Student: A tyrosine stands out from a helix in this site, with binder side chains gathered around it. The target is cytochrome b pre-mRNA-processing protein 3 from Stappia, possibly just one domain.

Target: MVFGLFRRRQRPEVIAAYTAIVAQARQPWLYVRYNVPDTVDGRFEMIMLHMILVLNRLRGEGDVAADFSQQLFDTFFADMDGSLREMGVGDLGVPKKVKKMAEAFYGRAGAIAEALAADGLQELENVVDRNLFADAPDAVASHAIARYLRTAADRLAHQDASSIIGGGPVWPEEPTDIG

Starting minibinder: MSRKEVVKEVYKNIMIFLIKLWLDVPFSDDFYEFFFEILNNPEEDLDEMMDKLREILESLGISEDKIEEIVEMGRILFEYLKELHDIDNELENN

Co-folded model of the target and the binder:
């Protein structure tokens, strides 16, 4: 069986969607106003969380959405593999790092799906606290990011799957009043 | 195969297995624990590991066609993880 995960460039709409995900995850106001750690790990976590929102939205939306999700996921992990190599992670360290990333993705994807199904923000705050603020707890920031993620999930839920695939995800803008 | 080639195969097969689980299997604590176990315990017996995977998939009502696909993907991944483990043991002992 021929595996195409790292042999072929992804379709333009997949690359565009990935680009939109990264662009939103890098919005400065998420870091400046909500104190998301502006570190390699914090930036990676934000990209992963936004990827998970899109993949969760497309789950169960038929074969076209499943194929798009596969290609989107392949693009994400190819980008992460390239980043590890650019940072000079040695050949012995790459398999350990990749396993940790895969474990992190799967655990976070499950936790986010459960938290979005729950009423209120408490479960989502717990996920944010654990994954973005483990080293420096910040309940105000965790609540703000959890509210943002819920809003983002709601925006994706109001897009047709075909619109997400063809035109990319639409994200919340910076709130004018964080109250 | 060289270590570099085995690492590429491990990476590729982790991605294949991970997204297949995402698309076809409901999240559960059992699957999160299995995913961790398969990645981190290359010394475990292949048939026992695949039997465990099959049992979890059956308990979730996954169709037999999908079970066979997922188990085969898991087998391929685990075989490369075992090969990498063997290579790395030789490097550590030198």
């Amino acid at each position: 069986m021929v595996f195409g995960l790292f042999r072929r460039r992804q379709r333009p709409e997949v690359i565009a969607a990935y680009t939109a995900i990264v662009a939103q995850a890098r919005q400065p106001w998420l870091y400046v106003r909500y104190n998301v750690p502006d570190t390699v790990d914090g930036r990676f976590e934000m990209i992963m969380l936004h990827m998970i929102l899109v993949l969760n939205r497309l789950r169960g939306e038929g074969d076209v959405a499943a194929d798009f999700s596969q290609q989107l996921f392949d693009t994400f992990f190819a980008d992460m593999d390239g980043s590890l190599r650019e940072m000079g992670v040695g050949d012995l360290g790459v398999p350990k790092k990749v396993k940790k990333m895969a474990e992190a993705f799967y655990g976070r994807a499950g936790a986010i799906a459960e938290a979005l199904a729950a009423d209120g923000l408490q479960e989502l705050e717990n996920v944010v606290d654990r994954n973005l603020f483990a080293d420096a707890p910040d309940a105000v920031a965790s609540h703000a990011i959890a509210r943002y993620l819920r809003t983002a999930a709601d925006r994706l839920a109001h897009q047709d799957a075909s619109s997400i695939i063809g035109g990319g995800p639409v994200w919340p803008e910076e709130p004018t009043d964080i109250g | 195969m060289s270590r570099k080639e085995v690492v590429k195969e491990v990476y590729k097969n982790i991605m294949i297995f991970l997204i297949k689980l995402w698309l076809d299997v409901p999240f559960s604590d059992d699957f999160y624990e299995f995913f961790f176990e398969i990645l981190n315990n290359p010394e475990e017996d292949l048939d026992e590991m695949m039997d465990k995977l099959r049992e979890i998939l059956e308990s979730l009502g996954i169709s037999e066609d999908k079970i066979e696909e997922i188990v085969e993907m898991g087998r391929i991944l685990f075989e490369y993880l075992k090969e990498l483990h063997d290579i790395d043991n030789e490097l550590e002992n030198n």

Tutor: That is the target's Tyr106, and the binder's first two helices and their connecting loop lie against it. All the structures and binding changes we discuss are predictions, not measurements.

Student: What happens when the binder has lysine in place of Tyr11 and histidine in place of Phe27?

Tutor: This step is predicted to be severely damaging. Tyr11 rests on target Phe6 and Val98, and Phe27 on target Tyr106 and Gly110. Polar replacements probably suit these patches poorly, but the variant has no reliable placement to inspect. The start remains the incumbent, our best design so far.

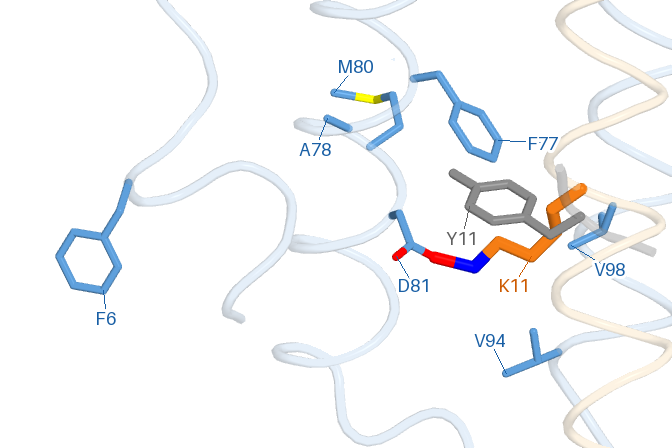
Lysine (orange) in place of binder Tyr11 (gray), with target residues in blue, including Phe6, Asp81 and Val98. In every panel, a dashed line is a polar contact in that particular model; only those that persist from model to model count as bonds in the text.

Student: And serine in place of Met15, with lysine in place of Tyr32?

Tutor: That pair is predicted to be advantageous and gives a new incumbent. Met15 lies against target Phe6, Phe73 and Phe77, whereas serine touches target Phe73 and hydrogen-bonds to Gln70 and Asp74. Binder Ile14 now reaches target Phe77, and Lys32 keeps target Tyr106 but loses Gly107. The new hydrogen bonds may help, though neither substitution is tested alone.

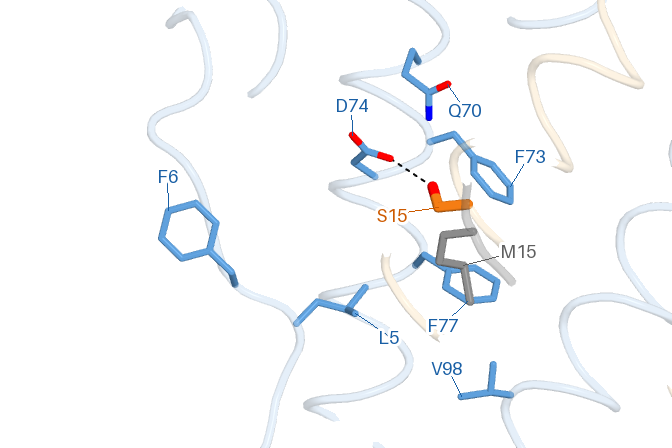
Serine in place of binder Met15, with target Gln70, Phe73 and Asp74.

Student: What about tryptophan in place of Ser15 and alanine in place of Phe27?

Tutor: Heavy damage is predicted, and no dependable complex emerges. Tryptophan removes the hydroxyl that can bond to target Gln70 and Asp74, while alanine removes the ring covering target Tyr106 and Gly110. Either could be responsible.

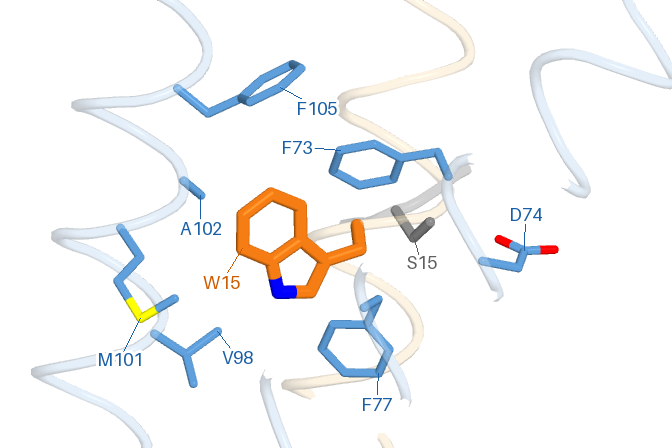
Tryptophan in place of binder Ser15, with target Phe73, Asp74 and Phe77.

Student: Methionine in place of Ile14, with glutamine in place of Pro26?

Tutor: This is predicted to be very damaging too, leaving the binder's position uncertain. Ile14 sits on target Phe77 and Ala102, where its branched shape may fit better. Pro26 has no steady target contact, but proline could stiffen its loop.

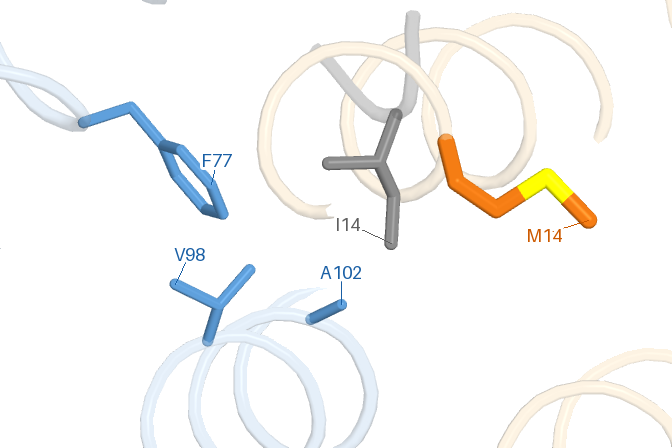
Methionine in place of binder Ile14, overlaid on the earlier pose, with target Phe77, Val98 and Ala102.

Student: How about tyrosine in place of Ser15 and arginine in place of Asn40?

Tutor: Again the step is predicted to be severely damaging. Asn40 only grazes target Glu103, while Ser15 bonds to target Gln70 and Asp74. A ring may crowd the serine's niche, but without a trustworthy structure that is conjecture.

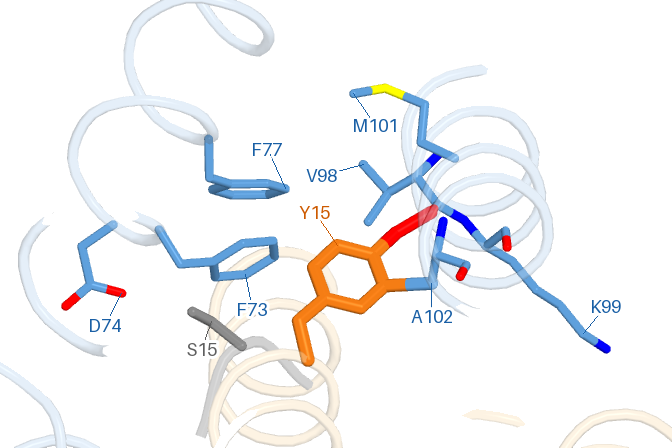
Tyrosine in place of binder Ser15, with target Phe73, Asp74 and Phe77.

Student: What of lysine in place of Ile16 and methionine in place of Ile19?

Tutor: They are predicted to be advantageous together, and both join the incumbent. Position 16 brushes target Gln70 either way. Met19 keeps isoleucine's contacts with target Gln70 and Phe73 and extends to Leu55 and Ser69. Its longer reach may outweigh the loss of a backbone hydrogen bond from binder Ser15 to target Gln70.

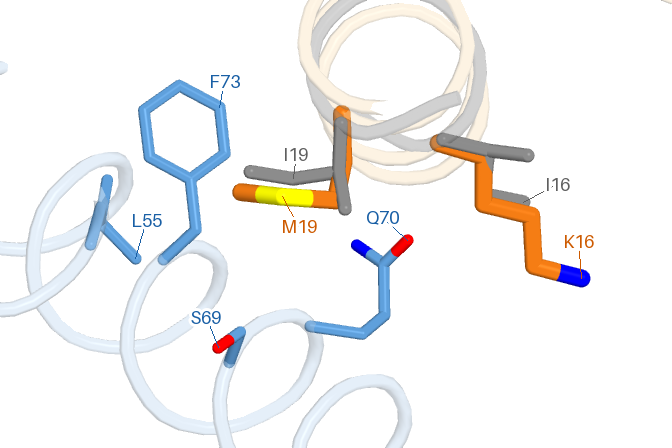
Methionine in place of binder Ile19 and lysine in place of Ile16, with target Leu55, Ser69, Gln70 and Phe73.

Student: Then methionine in place of Tyr11 and alanine in place of Leu39?

Tutor: This step is predicted to be strongly advantageous, so both carry forward. Met11 gives up tyrosine's hydrogen bond to target Asp81 and contact with Met101, settling against target Phe77, Asp81 and Val98. Leu39 touches only target Lys99; alanine also meets Lys100 and Glu103 there. Binder Ser15 gains a hydrogen bond to the backbone of target Asp74, while binder Arg3 loses one to that of target Asp91. Slimmer side chains may let the helices seat more closely.

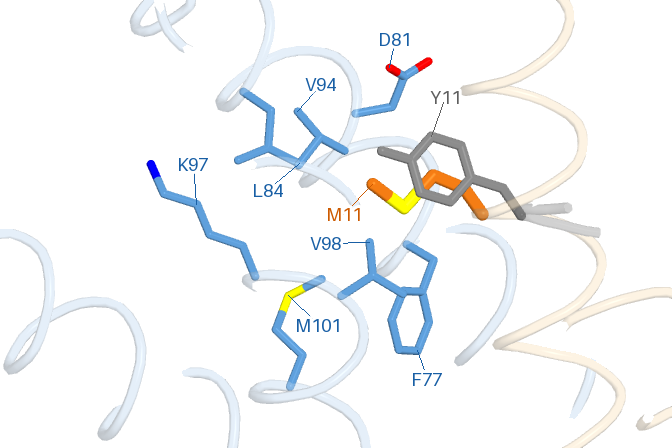
Methionine in place of binder Tyr11, with target Phe77, Asp81 and Val98.

Student: Phenylalanine in place of Leu18, and arginine in place of Phe35?

Tutor: The combination is predicted to be highly damaging. Leu18 nestles among target Phe73, Phe77, Ala102 and Phe105, whereas phenylalanine meets only Ala102 and Tyr106. Arg35 keeps target Tyr106 but loses Ala102 and Glu103. Both seem to fit this largely nonpolar surface less well.

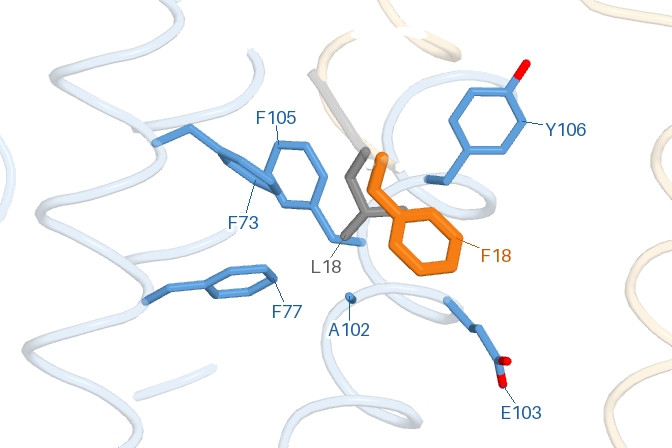
Phenylalanine in place of binder Leu18, with target Phe73, Ala102, Phe105 and Tyr106.

Student: What comes of leucine in place of Phe31 and tyrosine in place of Ala39?

Tutor: They are predicted to be damaging. Position 31 still touches target Tyr106, but Tyr39 retains only target Lys99, and binder Phe36 loses target Glu103. The bulky ring may hold the second helix away.

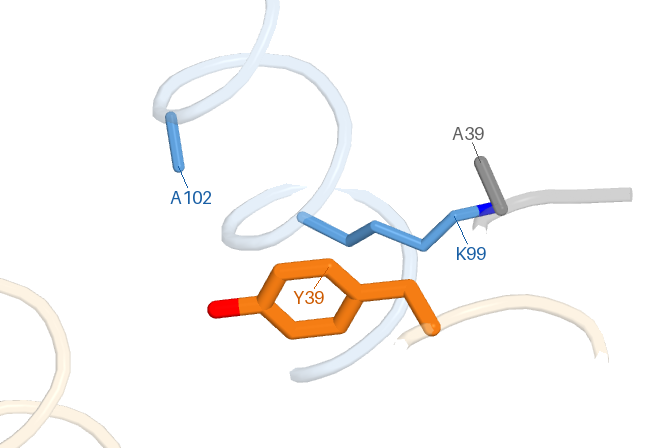
Tyrosine in place of binder Ala39, with target Lys99 and Ala102 and the old binder overlaid on the new pose.

Student: And methionine in place of Phe31 with leucine in place of Ala39?

Tutor: Predicted to be advantageous, this variant becomes the incumbent. Met31 stays on target Tyr106, while Leu39 trades alanine's packing for a backbone hydrogen bond to target Lys99. The binder shifts, bringing its Arg3 to target Asp91 and Leu92 and its Val7 to target Pro95, at the cost of some packing on target Val98. Leucine leaves in one favorable step and returns in another, so its own contribution is unclear.

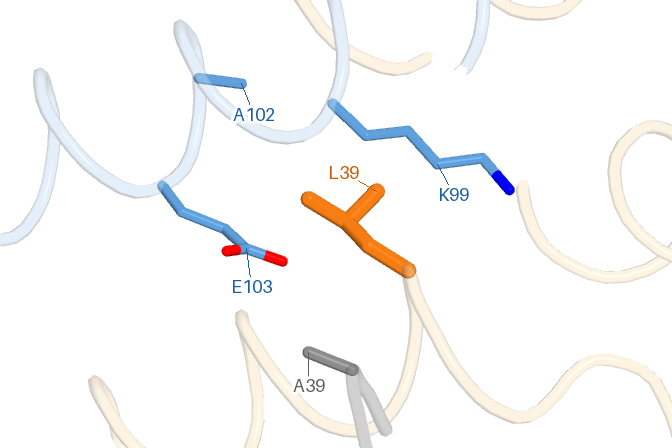
Leucine in place of binder Ala39, with target Lys99, Ala102 and Glu103 and the old binder overlaid on the new pose.

Student: What about tyrosine in place of Ser15, now with valine in place of Leu23?

Tutor: That is predicted to be damaging. Tyrosine lies on target Phe77 and Val98 but forfeits serine's hydrogen bonds to target Gln70 and Asp74. The shorter valine scarcely reaches target Ala66, where leucine rests. Both losses plausibly matter.

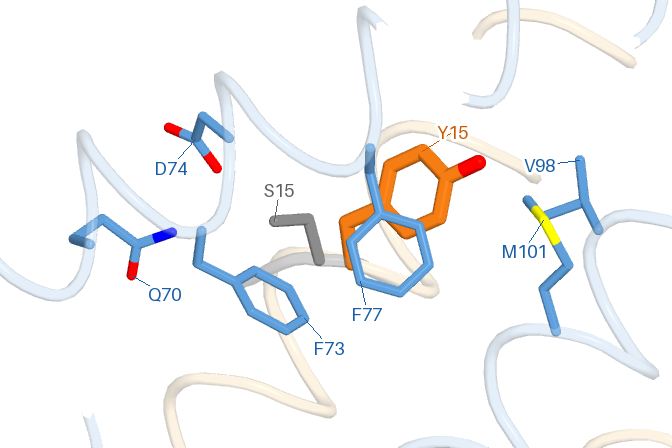
Tyrosine in place of binder Ser15, with target Gln70, Asp74, Phe77 and Val98.

Student: Isoleucine in place of Arg3, with glutamate in place of Leu39?

Tutor: The predicted effect is damaging. Ile3 touches target Asp91 and Leu92 but cannot make arginine's hydrogen bond. Glu39 loses the bond to target Lys99 and approaches Glu103, and the shifted binder puts its Lys4 near target Arg85. Repulsion between like charges may contribute.

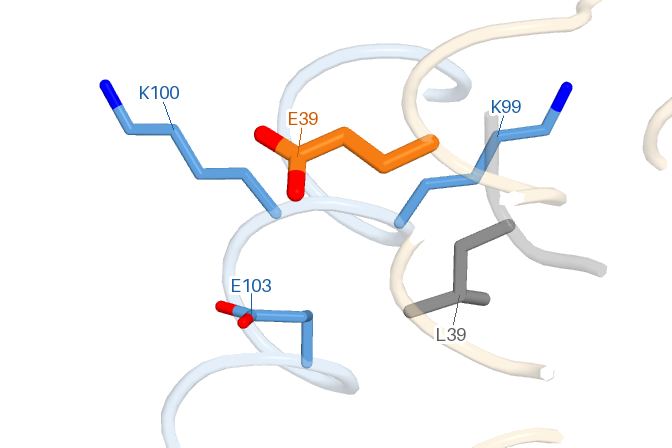
Glutamate in place of binder Leu39, with target Lys99, Lys100 and Glu103 and the old binder overlaid on the new pose.

Student: How do tyrosine in place of Phe35 and serine in place of Phe36 fare?

Tutor: They are predicted to be tolerated, essentially neutral, so the incumbent stays. Tyr35 covers target Ala102, Glu103 and Tyr106 just as phenylalanine does. Ser36 still touches target Glu103 and adds a hydrogen bond to it. Preserved packing probably explains the tie.

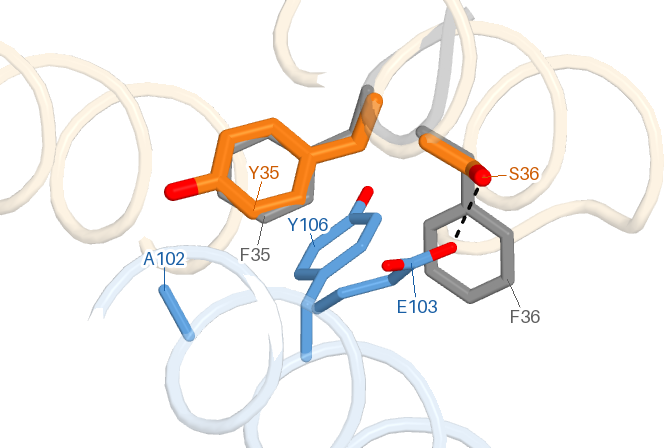
Tyrosine in place of binder Phe35 and serine in place of Phe36, with target Ala102, Glu103 and Tyr106.

Student: Glutamine in place of Leu21, and asparagine in place of Phe36?

Tutor: This pair is predicted to be severely damaging. Asn36 maintains contact with target Glu103, but Gln21 only skims target Tyr106, which leucine presses against. Binder Trp22 also loses target Leu55 and Ala113, suggesting a loosened hydrophobic cluster.

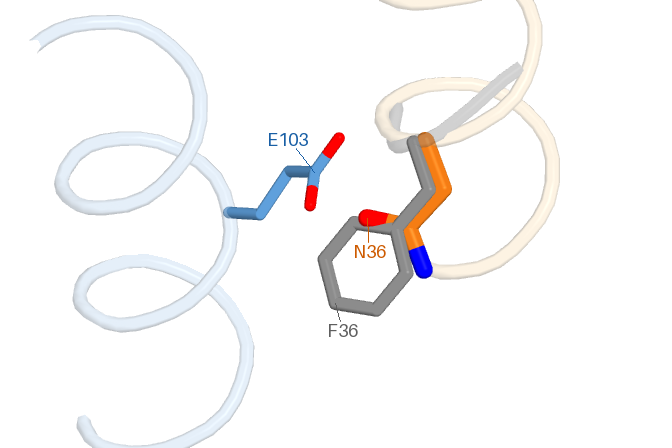
Asparagine in place of binder Phe36, with target Glu103.

Student: What about histidine in place of Leu21 and isoleucine in place of Phe27?

Tutor: The prediction is again strongly damaging. His21 hardly meets target Tyr106, and Ile27 keeps target Gly110 while losing Tyr106 and Glu114. Binder Ser15 also loses its bond to target Gln70. Uncovering the tyrosine is a likely cost.

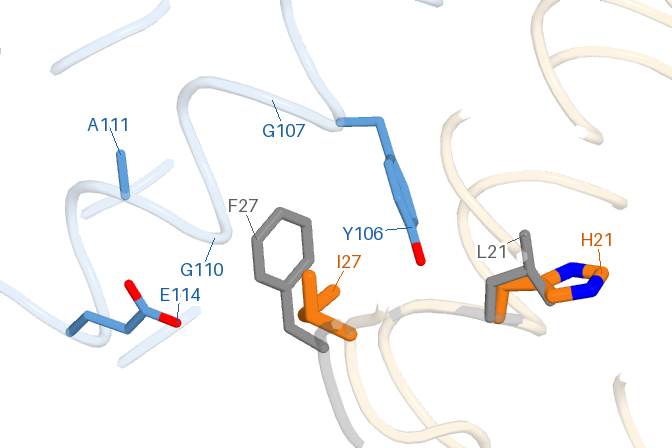
Isoleucine in place of binder Phe27 and histidine in place of Leu21, with target Tyr106, Gly110 and Glu114.

Student: And leucine in place of Lys16 with arginine in place of Leu39?

Tutor: The step is predicted to be damaging. Position 16 still only brushes target Gln70. Arg39 forms a salt bridge with target Glu103, but sits near target Lys100 and loses the bond to Lys99. The binder shifts, its Arg3 and Val7 lose their contacts around target Leu92 and Pro95, and its Lys8 nears target Arg85. Those costs apparently outweigh the salt bridge.

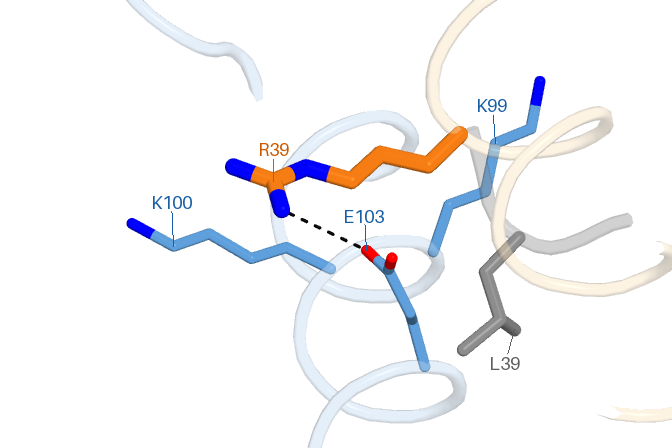
Arginine in place of binder Leu39, with target Lys99, Lys100 and Glu103 and the old binder overlaid on the new pose.

Student: Which design comes out best overall?

Tutor: The incumbent carrying Met11, Ser15, Lys16, Met19, Met31 and Lys32, which is predicted to bind far better than the start.

Its sequence: MSRKEVVKEVMKNISKFLMKLWLDVPFSDDMKEFFFEILNNPEEDLDEMMDKLREILESLGISEDKIEEIVEMGRILFEYLKELHDIDNELENN

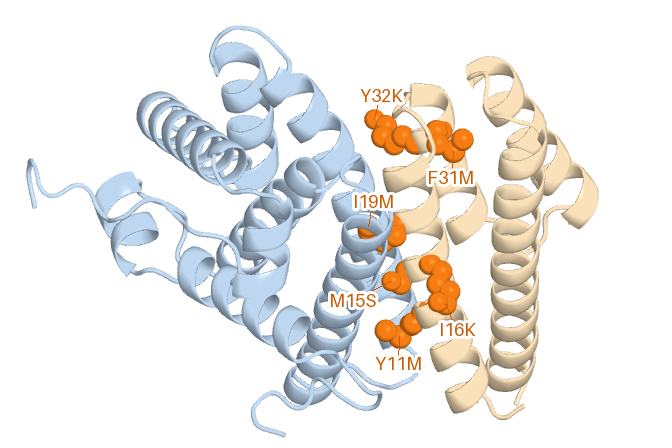
The whole final complex, target pale blue and binder pale orange, with side chains that differ from the start as orange spheres.

Student: So what does this target want from a binder?

Tutor: The predictions favor nonpolar cover around target Tyr106, from binder Leu18, Leu21, Phe27, Met31 and an aromatic ring at 35, with binder Trp22 lodged nearby against target Leu55 and Ala113. Along the binder's first helix, they favor flexible methionines at 11 and 19, isoleucine at 14, and a small hydrogen-bonding serine at 15, facing target Gln70 and Asp74. Binder Arg3 bonds to the backbone of target Asp91, while position 36 can accept serine alongside Tyr35.

They disfavor large rings at binder position 15, polar residues at 21, losing phenylalanine at 27, and tyrosine or either charge at 39, where the target offers both lysines and a glutamate. Since the substitutions come in pairs, each single-position preference remains an inference.